# Edits to a nanobody directed at a HicB family antitoxin

The target was a type II toxin-antitoxin system HicB family antitoxin from Alphaproteobacteria.

Target sequence: MTEIATKHTPKPWAINPMVVQIDAMNGDGYIVPVCQMLWPTDERSEAETYANARLIAAAPDLLDALKDIVASYESYRAAEGDDDTSDSIELAEAAIRLAETGAR

Starting nanobody, numbered sequentially along the chain: DVQLVESGGGLVQAGGSLRLSCAASGFTFSNYAMYWGRQAPGKGREWVSGISGSGSKTAYASSVKGRFTISRDNAKNTLYLQMNNLKPEDTALYYCVKAPGETDDIFYYYYGNVYWGQGTQVTVSS

Predicted complex (target, then binder):
């Protein structure tokens, strides 16, 4: 039997600056907490912590954009009869697979 | 100078209602999202509700679902929180909070200066 993978919390994700938390907003006007940043801490500056928060909050948008680019490239390559792939596309596909399934 | 002055707190029995107000000055009120936050004794700060600068978008923490309503009057530079069906766990110091950045959303991708009022005490007795 094939197990259906659970999808991540739908975008958009955003930084809730009051509590240093990544929240998603559902269609009913309620927040869905995704994660809280480990802050304060001695191991990391405040600036780096918020840089991490920005990257995390962007994750679903980055994933969707990467999937769109890969799909467009595959369509263009198929239309041109080009069998060659690039290392960059293979890395992108691996990153998408890692994000969606945890597998390389 | 950003100033946020909360009022309307007090002692109320469980099941009761209160309406908090926050008078804002020192910035263009309608350009900024505003939040209500709270802090119970011995606990961390909790985000309760937020409203976009225009008032077109609102959001709530699940803990206050269906009980609290955030609103704003941009002509009076005033933020409100209507709290209904109050519970003892709602006991906290409630803060008016100015979000950073000029956007018509509740949250965004940026941190910046978050301004806090002095707070108004809400105590819900059983």
């Amino acid at each position: 039997m094939t197990e259906i993978a659970t999808k991540h919390t739908p975008k958009p994700w955003a930084i809730n600056p009051m509590v240093v938390q990544i929240d998603a907003m559902n269609g009913d006007g309620y927040i869905v907490p995704v994660c809280q940043m480990l802050w304060p801490t001695d191991e990391r500056s405040e600036a780096e912590t918020y840089a991490n928060a920005r990257l995390i909050a962007a994750a679903p948008d980055l994933l969707d954009a990467l999937k769109d680019i890969v799909a467009s490239y595959e369509s263009y390559r198929a239309a041109e009869g080009d069998d060659d792939t690039s290392d960059s596309i293979e890395l992108a596909e691996a990153a998408i697979r890692l994000a969606e399934t945890g597998a390389r | 100078d950003v100033q946020l002055v909360e009022s309307g707190g007090g002692l109320v029995q469980a099941g009761g209602s209160l309406r908090l107000s926050c008078a804002a000055s020192g910035f263009t009120f309608s350009n900024y999202a505003m939040y209500w936050g709270r802090q119970a004794p011995g606990k961390g700060r909790e985000w309760v509700s937020g409203i976009s600068g225009s008032g077109s978008k609102t959001a709530y923490a699940s803990s206050v679902k269906g009980r609290f309503t955030i609103s704003r009057d941009n002509a009076k530079n005033t933020l409100y929180l209507q709290m209904n069906n109050l519970k003892p766990e709602d006991t906290a110091l409630y803060y008016c909070v100015k979000a950073p950045g000029e956007t018509d959303d509740i949250f965004y991708y940026y941190y910046g200066n978050v301004y806090w009022g002095q707070g108004t005490q809400v105590t819900v007795s059983s």

All structures and binding effects described here, however plausible, were computed rather than measured.

## Trial 1: Y35V

The starting nanobody served as the first baseline. Y35V replaced its CDR1 residue Tyr35, which rested against target Pro17 and Met18. The variant was predicted to bind far less well than the baseline. No reliable bound arrangement emerged, perhaps because valine was too short to cover this nonpolar target loop as the ring had.

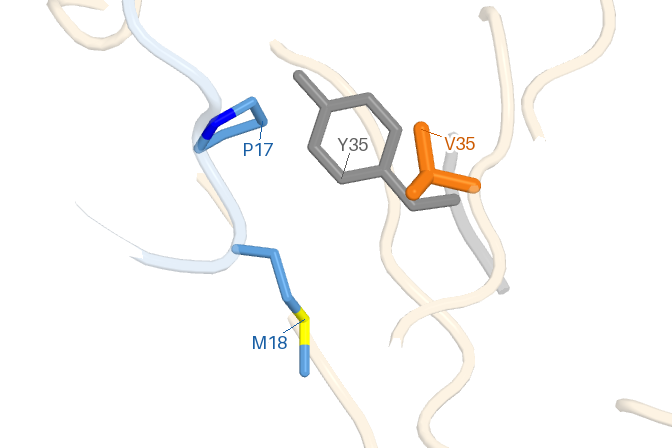
Y35V beside target Pro17 and Met18, with the old side chain in gray, the new one in orange and target residues in blue. Only one of the repeated predictions is pictured each time, with dashes for its possible hydrogen bonds; the text counts only contacts that most of the models share.

## Trial 2: I106W/F107K

In CDR3, I106W/F107K altered Ile106, which touched target Met25, and Phe107, which touched target Asn16 and Ile31. Against the baseline, the computed outcome was negative for binding. The variant could not be placed on the target with any certainty. A charge beside target Ile31 or added bulk beside Met25 might have been responsible.

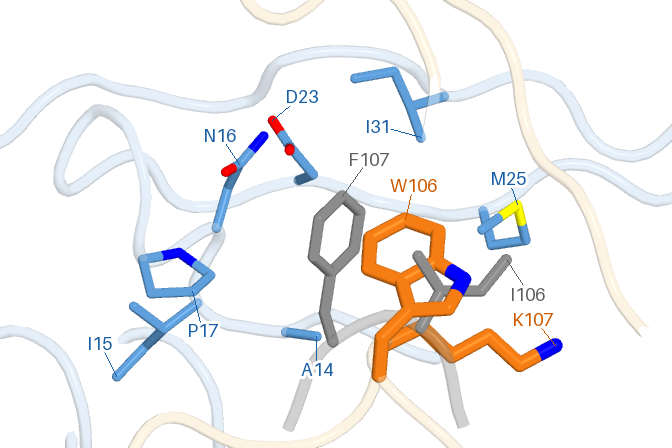
I106W/F107K with target Asn16, Asp23, Met25 and Ile31.

## Trial 3: Y111R

Y111R exchanged a CDR3 tyrosine that lay against Tyr50 in a target helix. The edit had essentially no predicted effect on binding and was not kept. Arg111 still touched target Tyr50 and added a salt bridge to Glu46, while binder Phe107 gained contact with target Ala14. The cost of desolvating the charges and ordering a flexible side chain may have offset these gains.

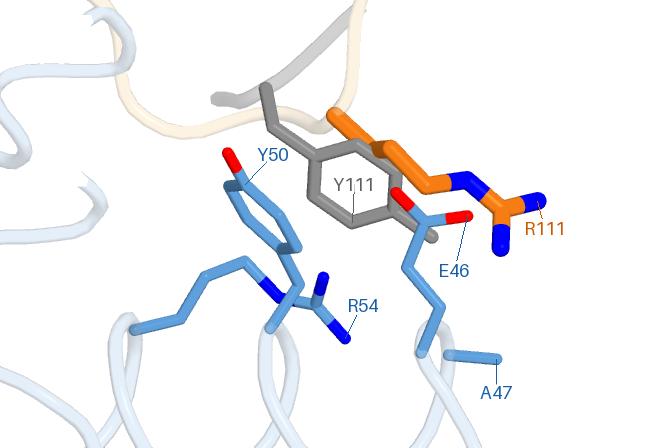
Y111R with target Glu46, Ala47, Tyr50 and Arg54.

## Trial 4: A59F/Y108F

A59F/Y108F enlarged Ala59 in CDR2, next to target Met25, and removed the hydroxyl of Tyr108 in CDR3, whose backbone hydrogen-bonded to that of target Ile15. Relative to the baseline, the pair was predicted to strongly disfavor complex formation. No dependable complex was obtained. Since phenylalanine can make the same backbone bond, crowding at position 59 seemed the likelier cause, although neither edit was tested alone.

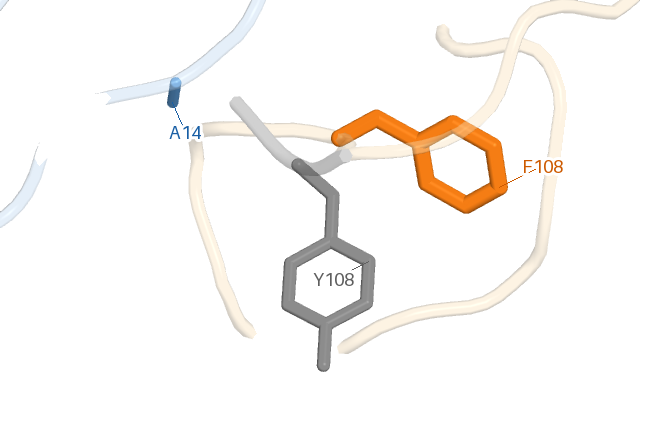
Y108F with target Ala14.

## Trial 5: Y35N/P100L/Y109L

This trial changed Tyr35, over target Pro17 and Met18, and two CDR3 residues: Pro100, also against Pro17, and Tyr109, which only grazed target Trp13, Ile15 and Arg54. Built from the baseline, the variant was by far the weaker binder in the predictions. It had no well-defined position on the target. Disturbing two partners of target Pro17 at once was one possible reason.

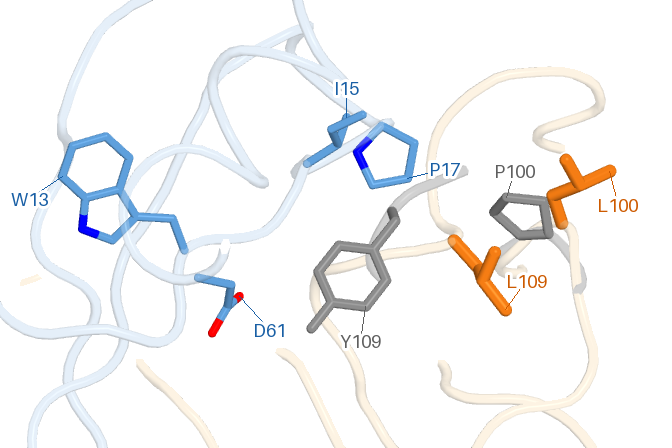
P100L/Y109L laid onto the earlier design's pose, with target Trp13, Ile15, Pro17 and Asp61.

## Trial 6: Y35L/P100R/Y109F

Y35L/P100R/Y109F revisited the same two partners of target Pro17 and the tyrosine that skirted target Trp13. Carrying these edits, the binder was severely impaired in predicted binding relative to the baseline. Again no credible complex formed. Nonpolar side chains at positions 35 and 109 were thus insufficient, at least with a large, charged arginine replacing the rigid Pro100.

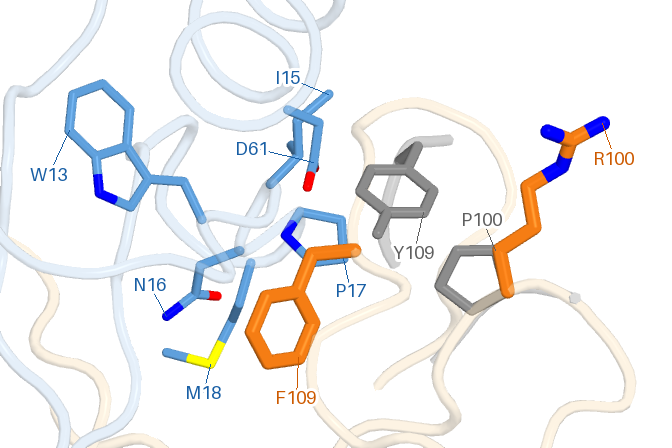
P100R/Y109F laid onto the earlier design's pose, with target Trp13, Ile15, Pro17 and Met18.

## Trial 7: F107P

F107P removed the binder ring that lay on target Asn16 and Ile31. This variant fell far short of the baseline in modelled binding. Its placement on the target was unresolved. Proline offers less surface, restricts the backbone and lacks an amide hydrogen, so both the packing and the shape of CDR3 may have suffered.

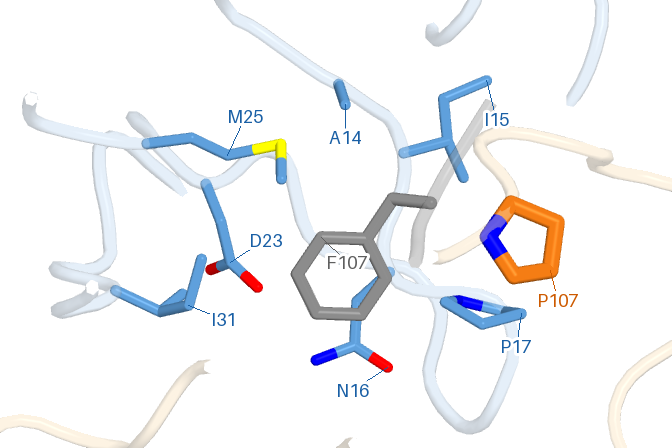
F107P with target Ala14, Asn16, Met25 and Ile31.

## Trial 8: A59L/Y110E

A59L/Y110E lengthened the alanine beside target Met25 and replaced Tyr110, a CDR3 residue in marginal contact with target Ile15. The computed outcome was positive for binding, and the variant became the baseline.

Leu59 reached beyond target Met25 to Gly29 and Ile31, whereas Glu110 only brushed target Arg54. Binder Phe107 also gained contact with target Ala14, and binder Tyr109 formed a hydrogen bond to the backbone of target Trp13. Leucine plausibly filled nonpolar space that alanine had left open, but the credit could not be divided between the edits.

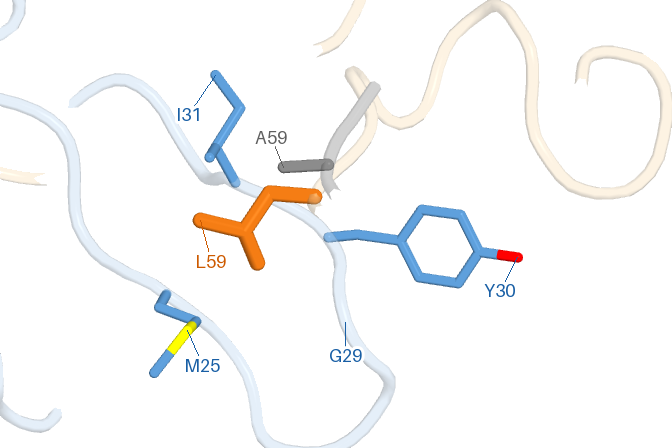
A59L with target Met25, Gly29, Tyr30 and Ile31.

## Trial 9: Y108Q

Y108Q replaced the binder tyrosine whose main chain paired with that of target Ile15. The edit was predicted to be unfavorable for binding, and the baseline stood.

Gln108 made no lasting contact, and the binder shifted on the target. Binder Ser62 gained a backbone hydrogen bond with target Ile31, Lys65 a salt bridge with target Asp28, and Phe107 contact with target Pro12. In exchange, Tyr35 left target Pro17, while target Gly29 lost both its contact with Leu59 and its backbone bond to Tyr60. Glutamine has the same backbone groups as tyrosine, so the ring had probably helped indirectly, by holding CDR3 in position.

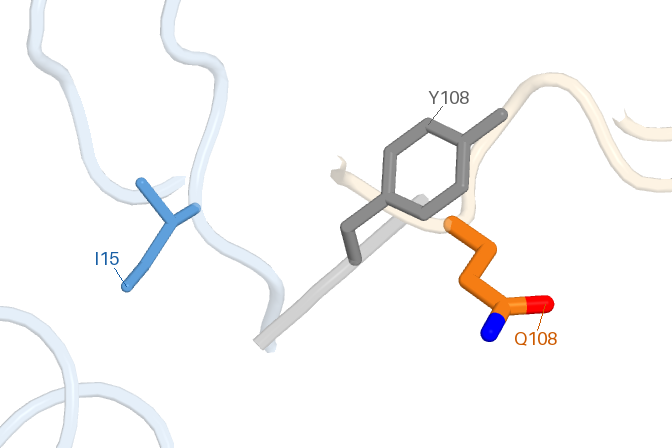
Y108Q with target Ile15.

## Trial 10: Y108Q/Y109M/V114Y

Here Y108Q, at the backbone partner of target Ile15, came with two more CDR3 edits. Tyr109 had bonded to the backbone of target Trp13 and touched target Ala57, and Val114 had rested on target Pro17. The combination was predicted to favor complex formation and became the baseline.

Gln108 only skimmed target Trp13 and Ala14, but Met109 lay along target Asn16, Pro17 and Met18, and Tyr114 covered the latter two. As in trial 9, the binder gave up its contacts with target Gly29 and that between Tyr35 and target Pro17, while Ser62 bonded to target Ile31 and Phe107 reached target Pro12. Framework Trp47 also gained contact with target Val19. Because Y108Q alone had been unfavorable, Y109M, V114Y or both made the difference, probably by enclosing the nonpolar target loop more fully.

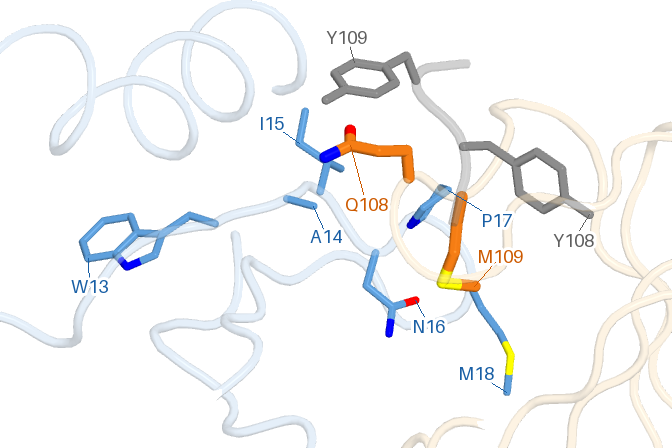
Y108Q/Y109M, with the old binder laid onto the new pose, beside target residues Trp13 to Met18.

## Trial 11: F107I/Y111R/Y114I

F107I/Y111R/Y114I removed three binder rings. Phe107 now sat among target Pro12, Trp13, Ala14, Asp23, Ala24, Met25 and Ile31, with Tyr111 against target Tyr50 and Tyr114 over target Pro17 and Met18. The variant was predicted to be a much weaker binder than the baseline. No trustworthy binding mode was found. Y111R had been neutral in the starting design, which cast more suspicion on the isoleucines, both smaller than the rings they replaced.

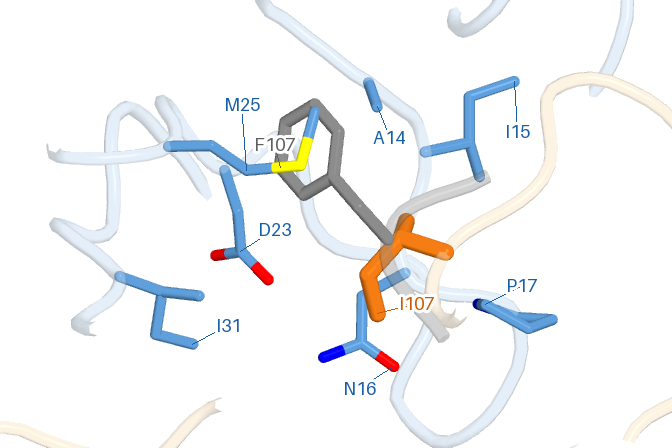
F107I with target Ala14, Asn16, Pro17, Asp23, Met25 and Ile31.

## Trial 12: Y35N/F107I

Y35N/F107I altered Tyr35, still on target Met18, and Phe107, lodged between the target strands bearing Ala14 and Met25. With this pair, the binder was expected to be greatly impaired in binding relative to the baseline. Its contacts could not be established. Polar asparagine probably suited methionine poorly, and branched isoleucine may not have fitted the space left by a flat ring, but these effects were not separated.

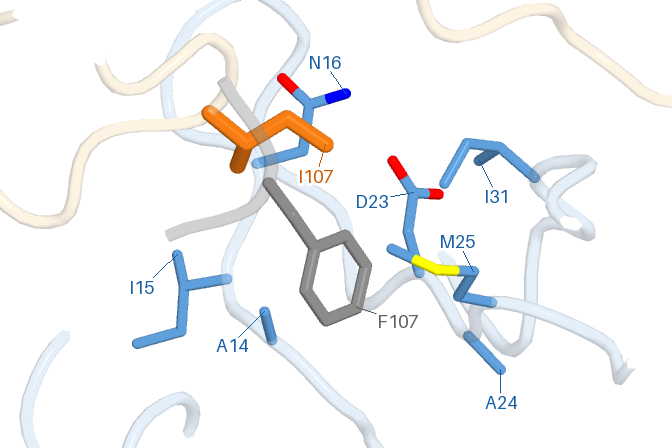
F107I laid onto the earlier design's pose, with target Ala14, Asp23, Ala24, Met25 and Ile31.

## Trial 13: L59V/F107A/Y114M

These edits trimmed Leu59, on target Met25 and Ile31, and Phe107, whose broad contact included the same residues, and put methionine in place of Tyr114 over target Pro17 and Met18. The variant underperformed the baseline in predicted binding by a wide margin. No convincing complex resulted. Lost nonpolar surface was a likely cause, with the largest cut at position 107, although no single edit could be blamed.

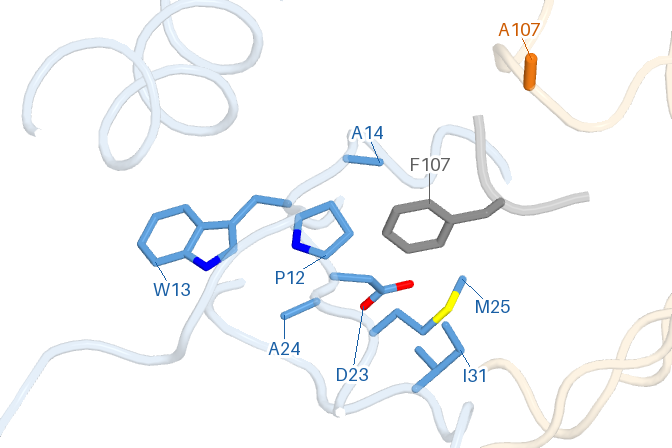
F107A laid onto the earlier design's pose, with target Pro12, Trp13, Ala14, Met25 and Ile31.

## Trial 14: Y111H

Y111H substituted histidine for the binder tyrosine against target Tyr50. Computed against the baseline, the effect on binding was positive, and the edit was carried forward. His111 touched the same target tyrosine, so the contacts did not explain the gain. A compact polar ring may have fitted beside this helix better than either tyrosine or the flexible arginine tried earlier.

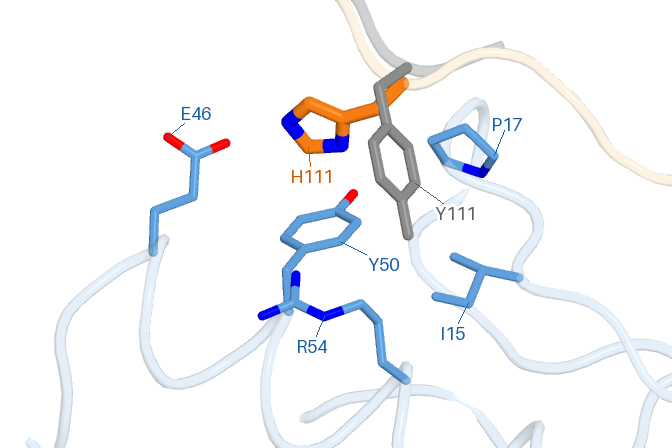
Y111H with target Ile15, Pro17, Glu46, Tyr50 and Arg54.

## Trial 15: L59I/F107Y

L59I/F107Y moved the branch point of Leu59, on target Met25 and Ile31, and added a hydroxyl to Phe107, which spanned target Pro12 to Ala14, Asp23 to Met25, and Ile31. The pair was predicted to be highly unfavorable compared with the baseline. Ile59 kept both of leucine's partners and added target Gly29, but Tyr107 retained only Met25. This suggested that the site could not accommodate the hydroxyl, although a contribution from L59I was not excluded.

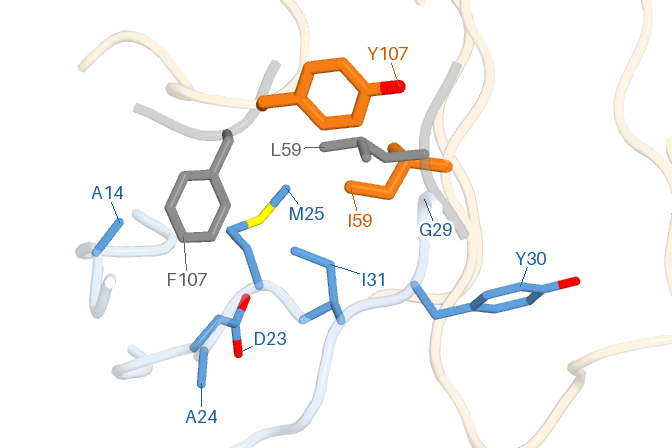
L59I/F107Y with target Ala14, Asp23, Met25, Gly29 and Ile31.

## Trial 16: Y35H/L59N/Y114I

Y35H/L59N/Y114I changed two binder tyrosines that touched target Met18, along with the leucine on target Met25 and Ile31. In the modelling, these edits strongly disfavored complex formation relative to the baseline. The bound orientation remained uncertain. Thinner cover of target Met18 and a polar amide against nonpolar side chains could each have contributed.

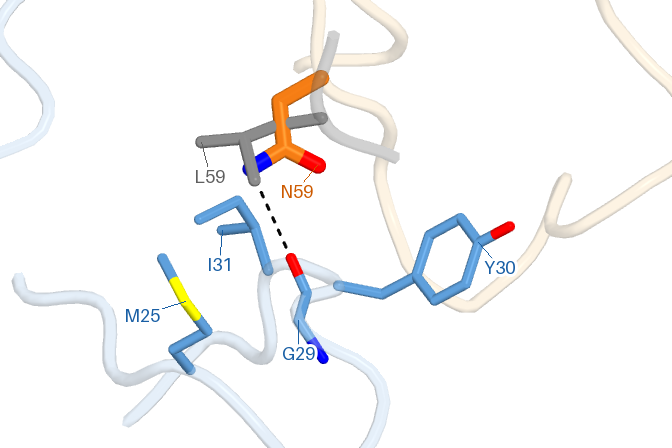
L59N with target Met25, Gly29, Tyr30 and Ile31.

## Trial 17: L59K

L59K placed lysine where binder Leu59 had met target Met25 and Ile31. The variant was predicted to be a far weaker binder than the baseline and was not kept. It found no clear seat on the target. Lysine probably brought a charge onto a nonpolar patch while giving up the branched shape that had fitted there.

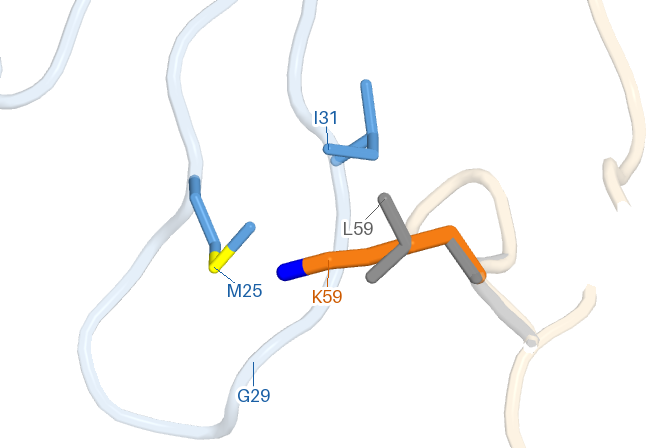
L59K laid onto the earlier design's pose, with target Met25, Gly29 and Ile31.

## A59L/Y108Q/Y109M/Y110E/Y111H/V114Y

The best design combined the edits of trials 8, 10 and 14. It was predicted to bind far better than the starting nanobody, through a well-defined interface.

Final sequence: DVQLVESGGGLVQAGGSLRLSCAASGFTFSNYAMYWGRQAPGKGREWVSGISGSGSKTLYASSVKGRFTISRDNAKNTLYLQMNNLKPEDTALYYCVKAPGETDDIFQMEHGNYYWGQGTQVTVSS

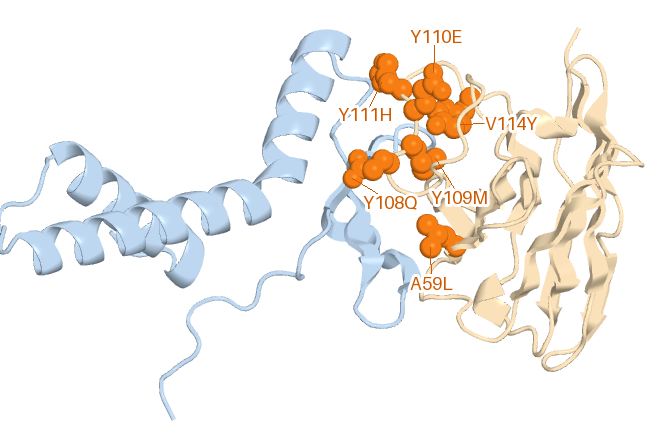
The whole final complex, with the target in pale blue, the binder in pale orange and side chains that differ from the start as orange spheres.

The predictions favored a binder that covered two largely nonpolar parts of the target. The first, the loop from Pro17 to Val19, was surrounded by binder Tyr35, Trp47, Val97, Met109, Tyr114 and Trp116, all touching target Met18. The second, around target Met25 and Ile31, suited leucine at binder position 59 and phenylalanine at 107. Beside it, framework Tyr60 and Ser62 made backbone hydrogen bonds with target Ile31, and Lys65 paired with target Asp28. Against target Tyr50, histidine was the preferred residue of those tried at position 111.

The predictions argued against lysine at position 59, proline at 107, and glutamine at 108 without the accompanying edits at 109 and 114. Every variant that replaced Tyr35, Phe107 or Tyr114 also fared worse, although most carried several edits. The favored course was therefore to retain those rings and keep well-fitting, uncharged side chains against both nonpolar patches.